# Tuning a nanobody against 2,4-dihydroxyhept-2-ene-1,7-dioic acid aldolase

The target is a gammaproteobacterial protein annotated as 2,4-dihydroxyhept-2-ene-1,7-dioic acid aldolase, and the sequence here may cover just one domain. The site is mostly helical, with a mix of charged, polar and hydrophobic side chains.

Target sequence: MFQAQTTVQAQKADKYIKTLAKHFSKKVTVENNEGVSKIIFSMGTCKMTLNNDTISLHCESSHQDGLEVVKDIISSHLIMLKELRSISIEWQDEMLIKD

Starting binder, a 126-residue nanobody: QVQLVESGGGLVQAGGSLRLSCAASGNIHNIYIVGWYRQTPGSQRELVATITRDYITYAGNTNYVDSVKGRFTISGDNAKNTVYLQMSSLKPEDTAVYYCNLDQYFGDTDEFYDYWGQGTQVTVSS

This is the structural model for those sequences.
Amino acid sequence: MFQAQTTVQAQKADKYIKTLAKHFSKKVTVENNEGVSKIIFSMGTCKMTLNNDTISLHCESSHQDGLEVVKDIISSHLIMLKELRSISIEWQDEMLIKD
Amino acid sequence: QVQLVESGGGLVQAGGSLRLSCAASGNIHNIYIVGWYRQTPGSQRELVATITRDYITYAGNTNYVDSVKGRFTISGDNAKNTVYLQMSSLKPEDTAVYYCNLDQYFGDTDEFYDYWGQGTQVTVSS
């Protein structure tokens, strides 16, 4: 399992997560459970978690190529958000060995 | 409102090439993402390629699914508000209806608005 994580800060973080989840739900399956939105792409997933004004993003895929596509899709949408337009998104990648 | 019109589909022999166009009209923001998707009957729509149009950060954000890497190229022409999908080395499994999708964000409403074209058929014969 390949993983990547990042965080972004926004005063409108709560609104931004809702906006992103609503948007992606028009294209792919989105599961919303107690402050966590999970976006399910064909090549991987992204979990979005709100903590005050921080959005935590956790992407997973069974293939490295799929992880990169998920990371790029998420990054492209994040930088469209007004408060995040000028940030540099830095992902922390790792391969999790199951168990 | 935004309208998307796809064109350039058709019948082509395996190994051949086609160029799809997605012409956008209406109220188009400076920052948007265009995606090409394809669908065969009985299957869900699948992403093919994306391109980000952002004049501020323009980090070269094109993406392709593995099955088309090296064969398809997505590009844009801002003067014409048009995005292209150049398809080369076509295979019978590329046969599908191809849809254009445009995502844009409006800061005034904090909303993403997405738009879909009606689709263009691509048929690749063996």

Numbering runs sequentially along each chain and follows no antibody scheme. All structures and binding effects here are computed rather than measured. Each candidate is compared with the parent sequence, meaning the best design up to that point.

## Asn101 to Tyr

The Asn101 to Tyr variant is predicted to bind less tightly than the parent sequence. In the binder's CDR3, Asn101 hydrogen bonds to target Lys27. With tyrosine, the nanobody cannot be placed reliably, so any explanation is tentative, but the ring may be too large for this polar contact. Asn101 stays.

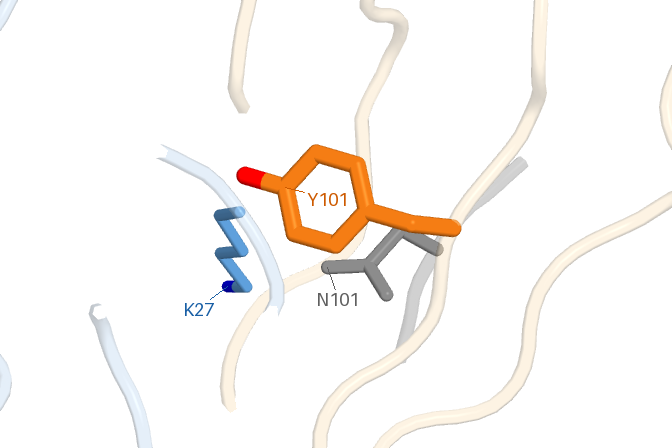
Asn101 to Tyr beside target Lys27, with the old side chain in gray, the new one in orange and the target residue in blue. Here and below, any dashes link polar atoms that lie close in one sampled model; the text goes by what most predictions agree on, which may be fewer bonds.

## Ile56 to Leu and Thr109 to Tyr

If Ile56 to Leu and Thr109 to Tyr are made, the binder is expected to bind about equally well. Binder Ile56 only grazes target Arg85, as binder Thr109 does target Lys15. Neither replacement finds a lasting contact, which suggests that both positions are peripheral. The pair is not kept.

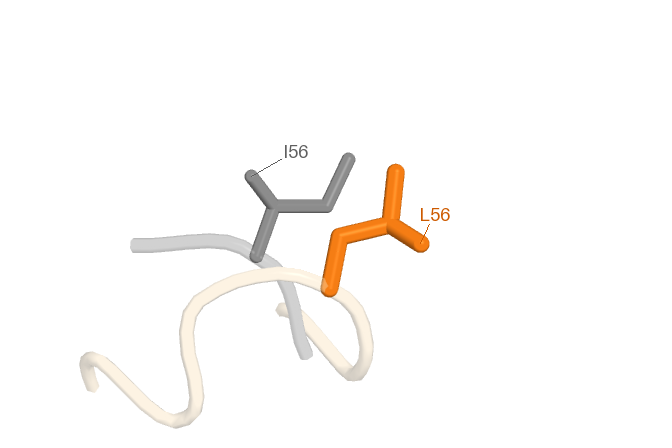
Ile56 to Leu, with the old binder superimposed on the new pose and no target residue near enough to draw.

## Asp110 to Glu and Asp114 to Ser

With Asp110 to Glu and Asp114 to Ser, both in CDR3, the interaction is predicted to be favoured. Binder Asp110 forms a salt bridge with target Lys12, rests against Lys15 and makes a backbone hydrogen bond to Thr19. Glu110 loses that hydrogen bond but pairs with both lysines, plausibly thanks to its extra methylene.

Binder Ser114 gives up the aspartate's salt bridge to target Lys26 and only brushes His23 and Lys27. Elsewhere, binder Asp54 gains a salt bridge to target Arg85, while binder Glu111 loses its own to target Lys15. Neither substitution can be credited alone, and both carry forward.

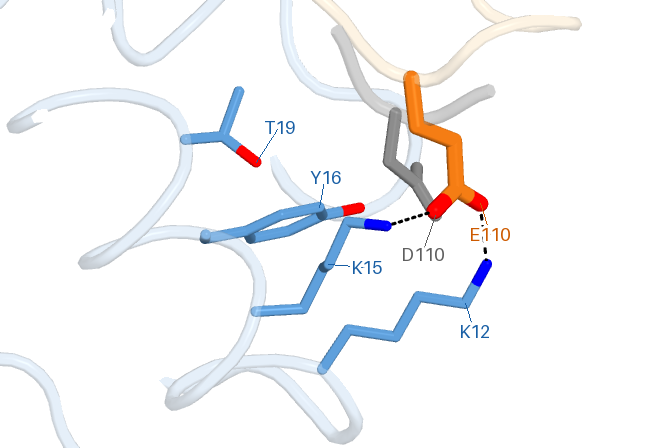
Asp110 to Glu, with target Lys12, Lys15, Tyr16 and Thr19.

## Asn101 to Ser

Given Asn101 to Ser, the binder is predicted to bind worse. Serine is polar but apparently too short to keep the hydrogen bond to target Lys27. Among other shifts, binder Leu47 leaves target Met43, and binder Asp54 and Glu110 lose their salt bridges to target Arg85 and Lys15, respectively. Taken with the tyrosine result, this suggests that asparagine has a suitable reach, and it stays.

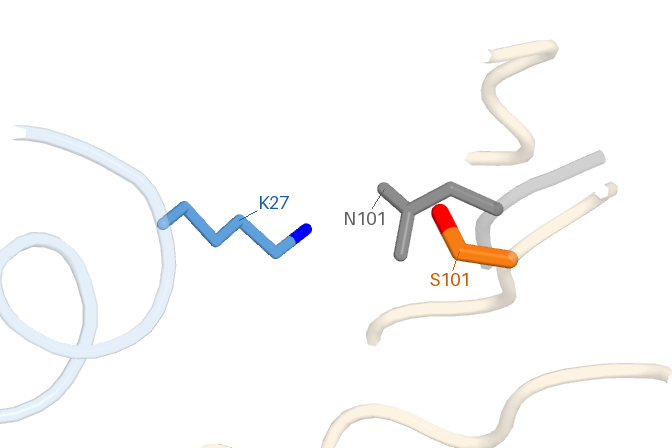
Asn101 to Ser, with target Lys27.

## Ile56 to Tyr

Ile56 to Tyr leaves the modelled interaction essentially undisturbed. Like isoleucine, tyrosine at this CDR2 position only skims target Arg85. An aromatic ring can stack against arginine, but no such contact takes hold here. The parent sequence is unchanged.

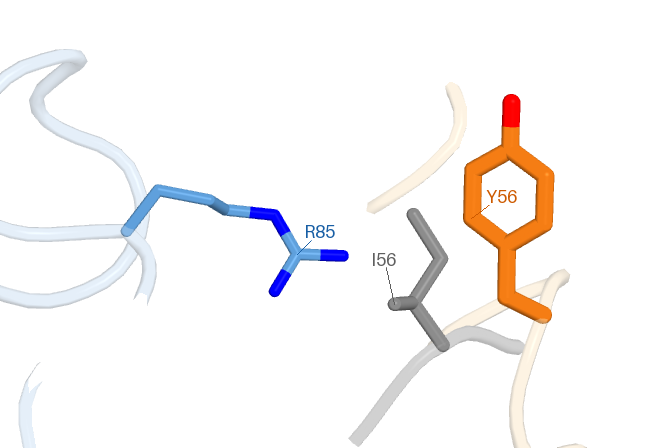
Ile56 to Tyr, with target Arg85.

## Gly107 to Phe

The Gly107 to Phe variant is computed to bind more tightly than the parent sequence. The CDR3 glycine has no stable contact, whereas phenylalanine lies against target Lys82 and Arg85, whose long side chains offer nonpolar surface as well as charge. Binder Asp54 loses its salt bridge to target Arg85. The gain may come from the new packing, from stiffening the loop by removing a glycine, or both. Phe107 is kept.

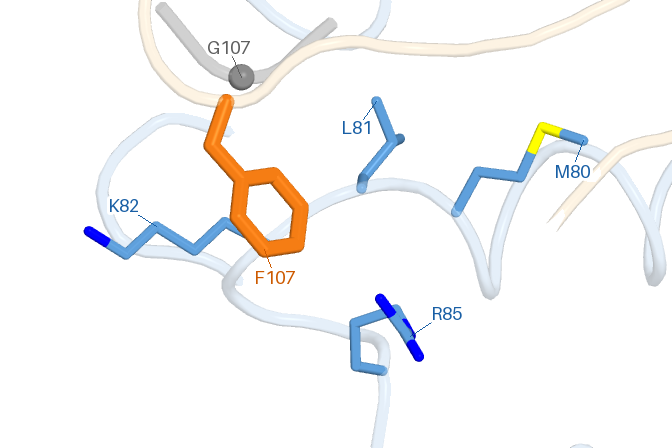
Gly107 to Phe, with target Met80, Leu81, Lys82 and Arg85.

## Asn30 to His

If Asn30 to His is made, the binder is expected to bind worse. In CDR1, Asn30 lightly touches target Arg85, and histidine holds no regular contact. Binder Lys69 now meets target Asp65, but binder Ile31 loses target Arg85, and binder Thr52 loses its hydrogen bond to target Ser76. The cost may therefore be indirect, through how the loops sit. Asn30 stays.

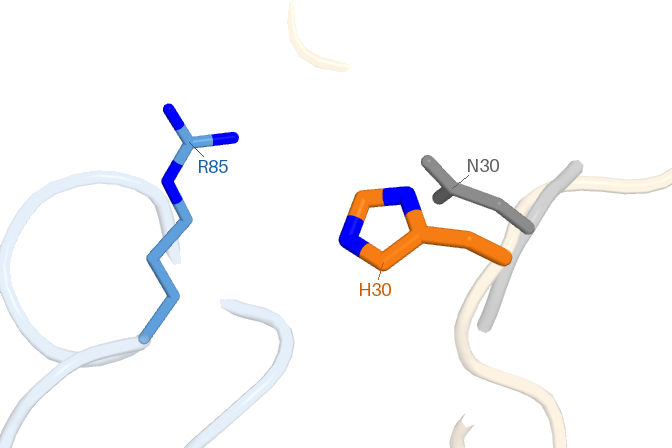
Asn30 to His, with target Arg85.

## Phe112 to Tyr

With Phe112 to Tyr, the interaction is predicted to be strongly disfavoured. In CDR3, Phe112 nestles among target Thr19, Leu20, His23, His77, Met80 and Leu81. The variant gives no trustworthy model of the complex. Tyrosine adds only a hydroxyl, so a reasonable inference is that this snug, partly hydrophobic pocket accommodates the extra polar group poorly. Phe112 stays.

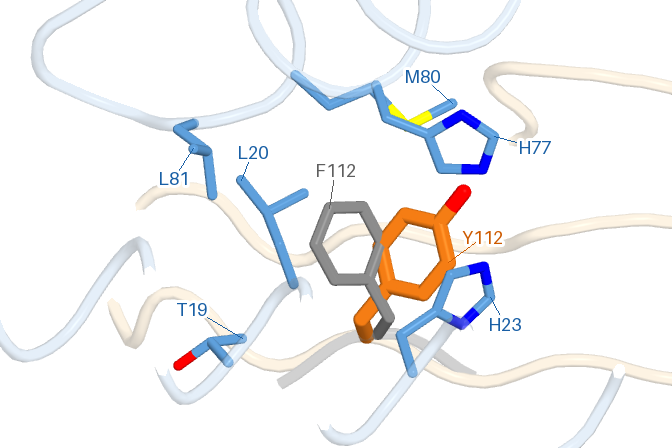
Phe112 to Tyr, overlaid on the earlier design's pose, with target Thr19, Leu20, His23, His77, Met80 and Leu81.

## Asp103 to Ile and Phe112 to Tyr

Given Asp103 to Ile and Phe112 to Tyr, the binder is predicted to bind far worse. Binder Asp103 hydrogen bonds to target His23 and His77 and forms a salt bridge with Lys27, none of which an isoleucine side chain can do. Again no reliable pose emerges. Because Tyr112 is already so costly alone, the share due to Ile103 is unknown. Both are dropped.

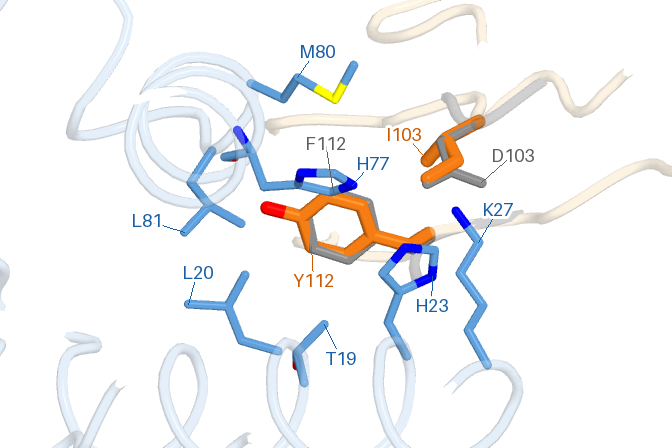
Phe112 to Tyr and Asp103 to Ile, overlaid on the earlier design's pose, with target residues including His23, Lys27, His77 and Met80.

## His29 to Asn and Arg53 to Leu

His29 to Asn and Arg53 to Leu together reinforce the modelled interaction. Neither position, in CDR1 and CDR2 respectively, holds a steady contact before or after, and binder Thr52 even loses its hydrogen bond to target Ser76. The contacts do not explain the gain or say which substitution matters. Both join the parent sequence.

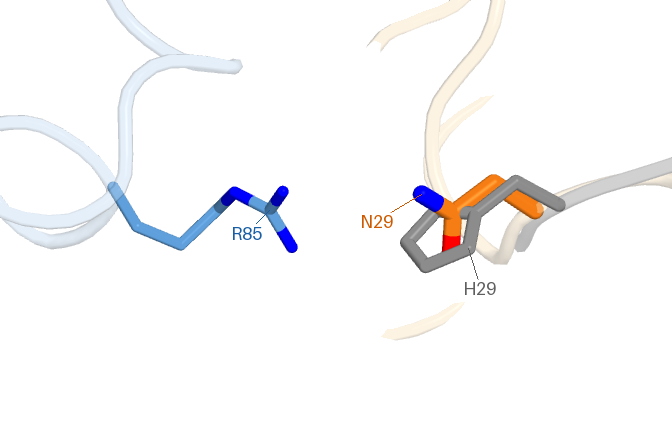
His29 to Asn, with target Arg85.

## Tyr32 to Ile

The Tyr32 to Ile variant is predicted to bind more tightly than the parent sequence. Either side chain at this CDR1 position makes only glancing contact with target Met80, but the hydrogen bond from binder Thr52 to target Ser76 returns. Perhaps the smaller residue lets the neighbouring loops settle better. Ile32 carries forward.

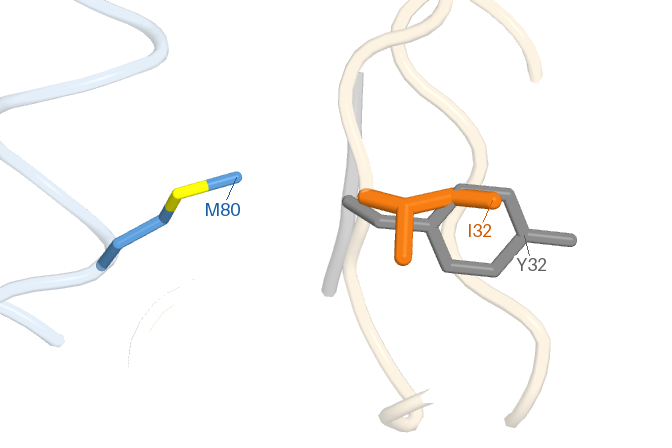
Tyr32 to Ile, with target Met80.

## Thr52 to Ser and Phe107 to Met

If Thr52 to Ser and Phe107 to Met are made, the binder is expected to bind worse. Binder Ser52 keeps a hydroxyl but loses the hydrogen bond to target Ser76, possibly because threonine's methyl helps orient it. Binder Met107 still lies against target Lys82 but no longer against Arg85. Either substitution could be responsible, and neither is kept.

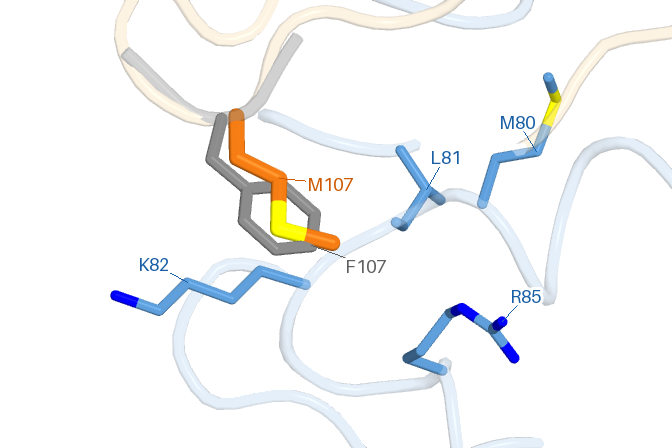
Phe107 to Met, with target Met80, Leu81, Lys82 and Arg85.

## Ile33 to Leu

With Ile33 to Leu in CDR1, the interaction is predicted to be favoured. Isoleucine presses against target Ser76, His77 and Met80, while leucine retains only Ser76. However, binder Ile31 now reaches target Ile79, and binder Asp103 fits closely against target His77. Moving the side chain's branch point seems to help other residues pack. Leu33 is adopted.

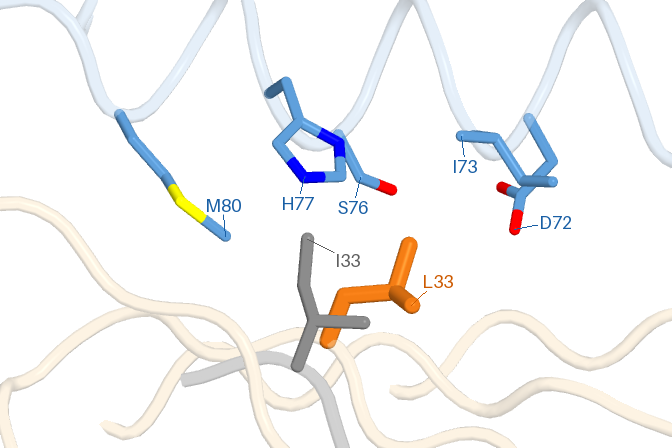
Ile33 to Leu, with target Asp72, Ile73, Ser76, His77 and Met80.

## Ile31 to Leu

Given Ile31 to Leu, the binder is predicted to bind much as before. Both isomers at this CDR1 position cover target Ile79, Met80 and Arg85, so this patch appears to accept an aliphatic side chain with either branching pattern. The parent sequence keeps Ile31.

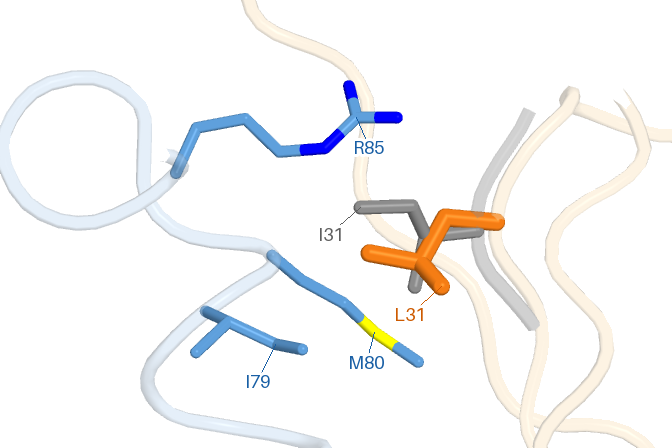
Ile31 to Leu, with target Ile79, Met80 and Arg85.

## Phe107 to Pro

Phe107 to Pro leaves the computed binding strength about the same. Proline gives up the packing against target Lys82 and Arg85, merely grazing the latter. CDR1 also shifts: binder Ile31 loses target Ile79, Met80 and Arg85, while binder Ile32 picks up target Ser76, His77 and Met80. That rearrangement may compensate, or loop stiffness may matter as much as the aromatic ring. Phe107 stays.

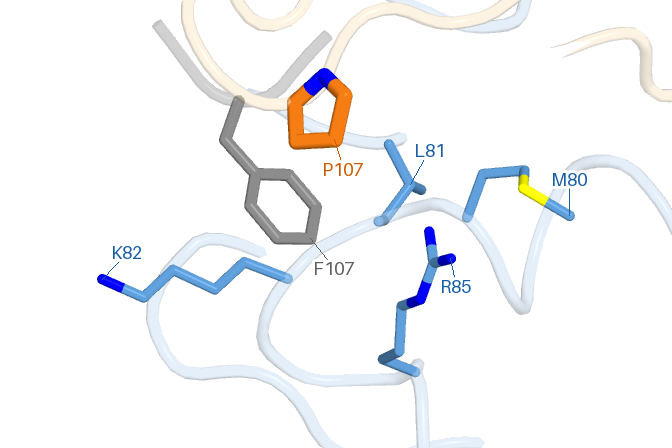
Phe107 to Pro, with target Met80, Leu81, Lys82 and Arg85.

## Phe112 to Asp

The Phe112 to Asp variant is predicted to bind far less tightly than the parent sequence. No dependable pose is found for this candidate. Aspartate would presumably leave much of the pocket empty and put a charge near target Leu20, Met80 and Leu81, where shedding water is costly. It is discarded.

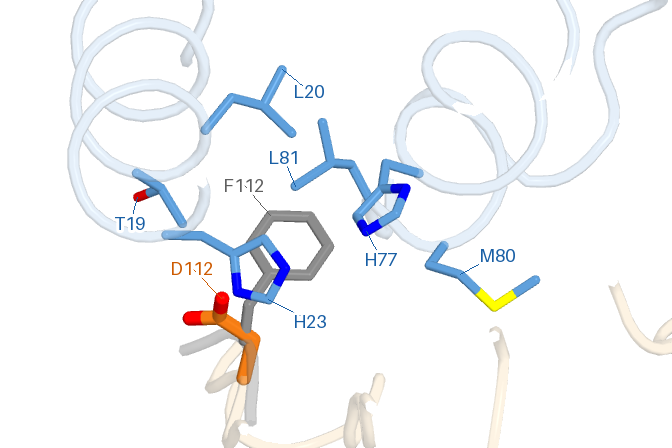
Phe112 to Asp, with target Thr19, Leu20, His23, His77, Met80 and Leu81.

## Phe112 to Tyr on the updated parent sequence

If Phe112 to Tyr is made in this later background, the binder is expected to bind far worse. This time the ring is placed among the same target residues as phenylalanine, and tyrosine adds a hydrogen bond to the backbone of target His77.

Binder Leu33 gains contact with target His77, but binder Ile31 loses target Ile79 and Met80, and binder Glu110 no longer packs against target Lys15. Making room for the hydroxyl may cost the wider interface more than the new bond repays. Phe112 stays.

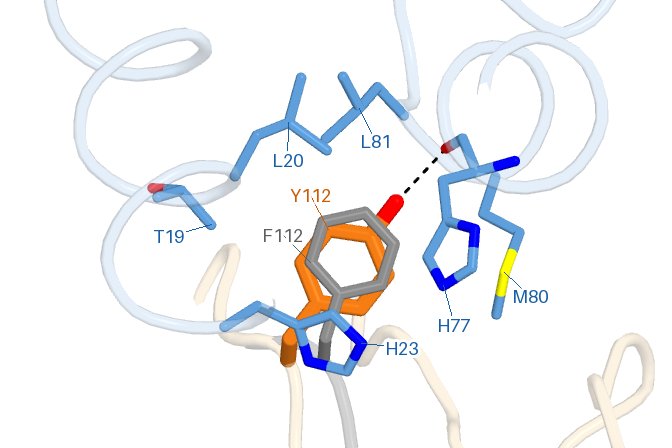
Phe112 to Tyr, with target Thr19, Leu20, His23, His77, Met80 and Leu81.

## Phe112 to Leu

Phe112 to Leu undermines the modelled interaction, though less severely than tyrosine or aspartate. Leucine still contacts target Thr19, Leu20, His23 and His77 but misses Met80 and Leu81, and binder Ile31 also loses target Met80. Leucine's hydrophobicity seems to suit the pocket, but it is probably too small to fill it. The candidate is not kept.

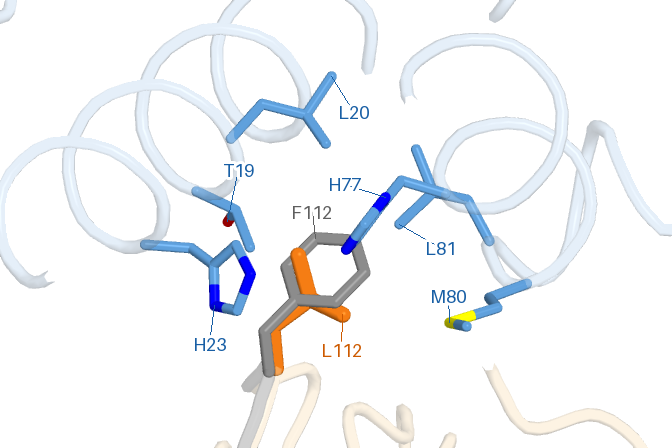
Phe112 to Leu, with target Thr19, Leu20, His23, His77, Met80 and Leu81.

## The resulting design

The best design is the Ile33 to Leu candidate, which also carries His29 to Asn, Tyr32 to Ile, Arg53 to Leu, Gly107 to Phe, Asp110 to Glu and Asp114 to Ser. It is predicted to bind far better than the starting nanobody, and its interface is modelled with confidence.

Final sequence: QVQLVESGGGLVQAGGSLRLSCAASGNINNIILVGWYRQTPGSQRELVATITLDYITYAGNTNYVDSVKGRFTISGDNAKNTVYLQMSSLKPEDTAVYYCNLDQYFFDTEEFYSYWGQGTQVTVSS

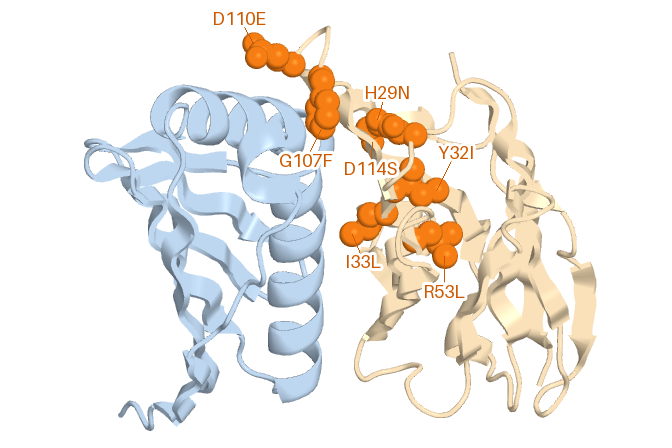
The whole final complex, with the target in pale blue, the binder in pale orange and side chains that differ from the start as orange spheres.

## What this target wants from a binder

Above all, the predictions favour phenylalanine at binder position 112, filling the pocket lined by target Thr19, Leu20, His23, His77, Met80 and Leu81. Around it, they favour acidic and polar CDR3 side chains facing the target's lysines and histidines. Binder Glu110 pairs with target Lys12 and Lys15, binder Glu111 with target Lys22, and binder Asp103 with target His23, Lys27 and His77. Asparagine is preferred at binder position 101, where it also reaches target Lys27.

Along target residues 76 to 85, the models favour mostly hydrophobic binder partners: isoleucine or leucine at 31, leucine at 33, and phenylalanine or proline over glycine at 107. Isoleucine is also preferred to tyrosine at binder position 32. Binder Tyr105 covers target Met80 and Leu81, binder Thr52 hydrogen bonds to target Asp72 and Ser76, and the framework adds further contacts, though none of these is tested alone.

The predictions argue against a smaller, charged or hydroxyl-bearing side chain at binder position 112, serine or tyrosine at 101, histidine at 30, and Ser52 combined with Met107. Avoid judging a substitution by its own contacts alone, since the predicted gains and losses here often come with changes elsewhere in the interface.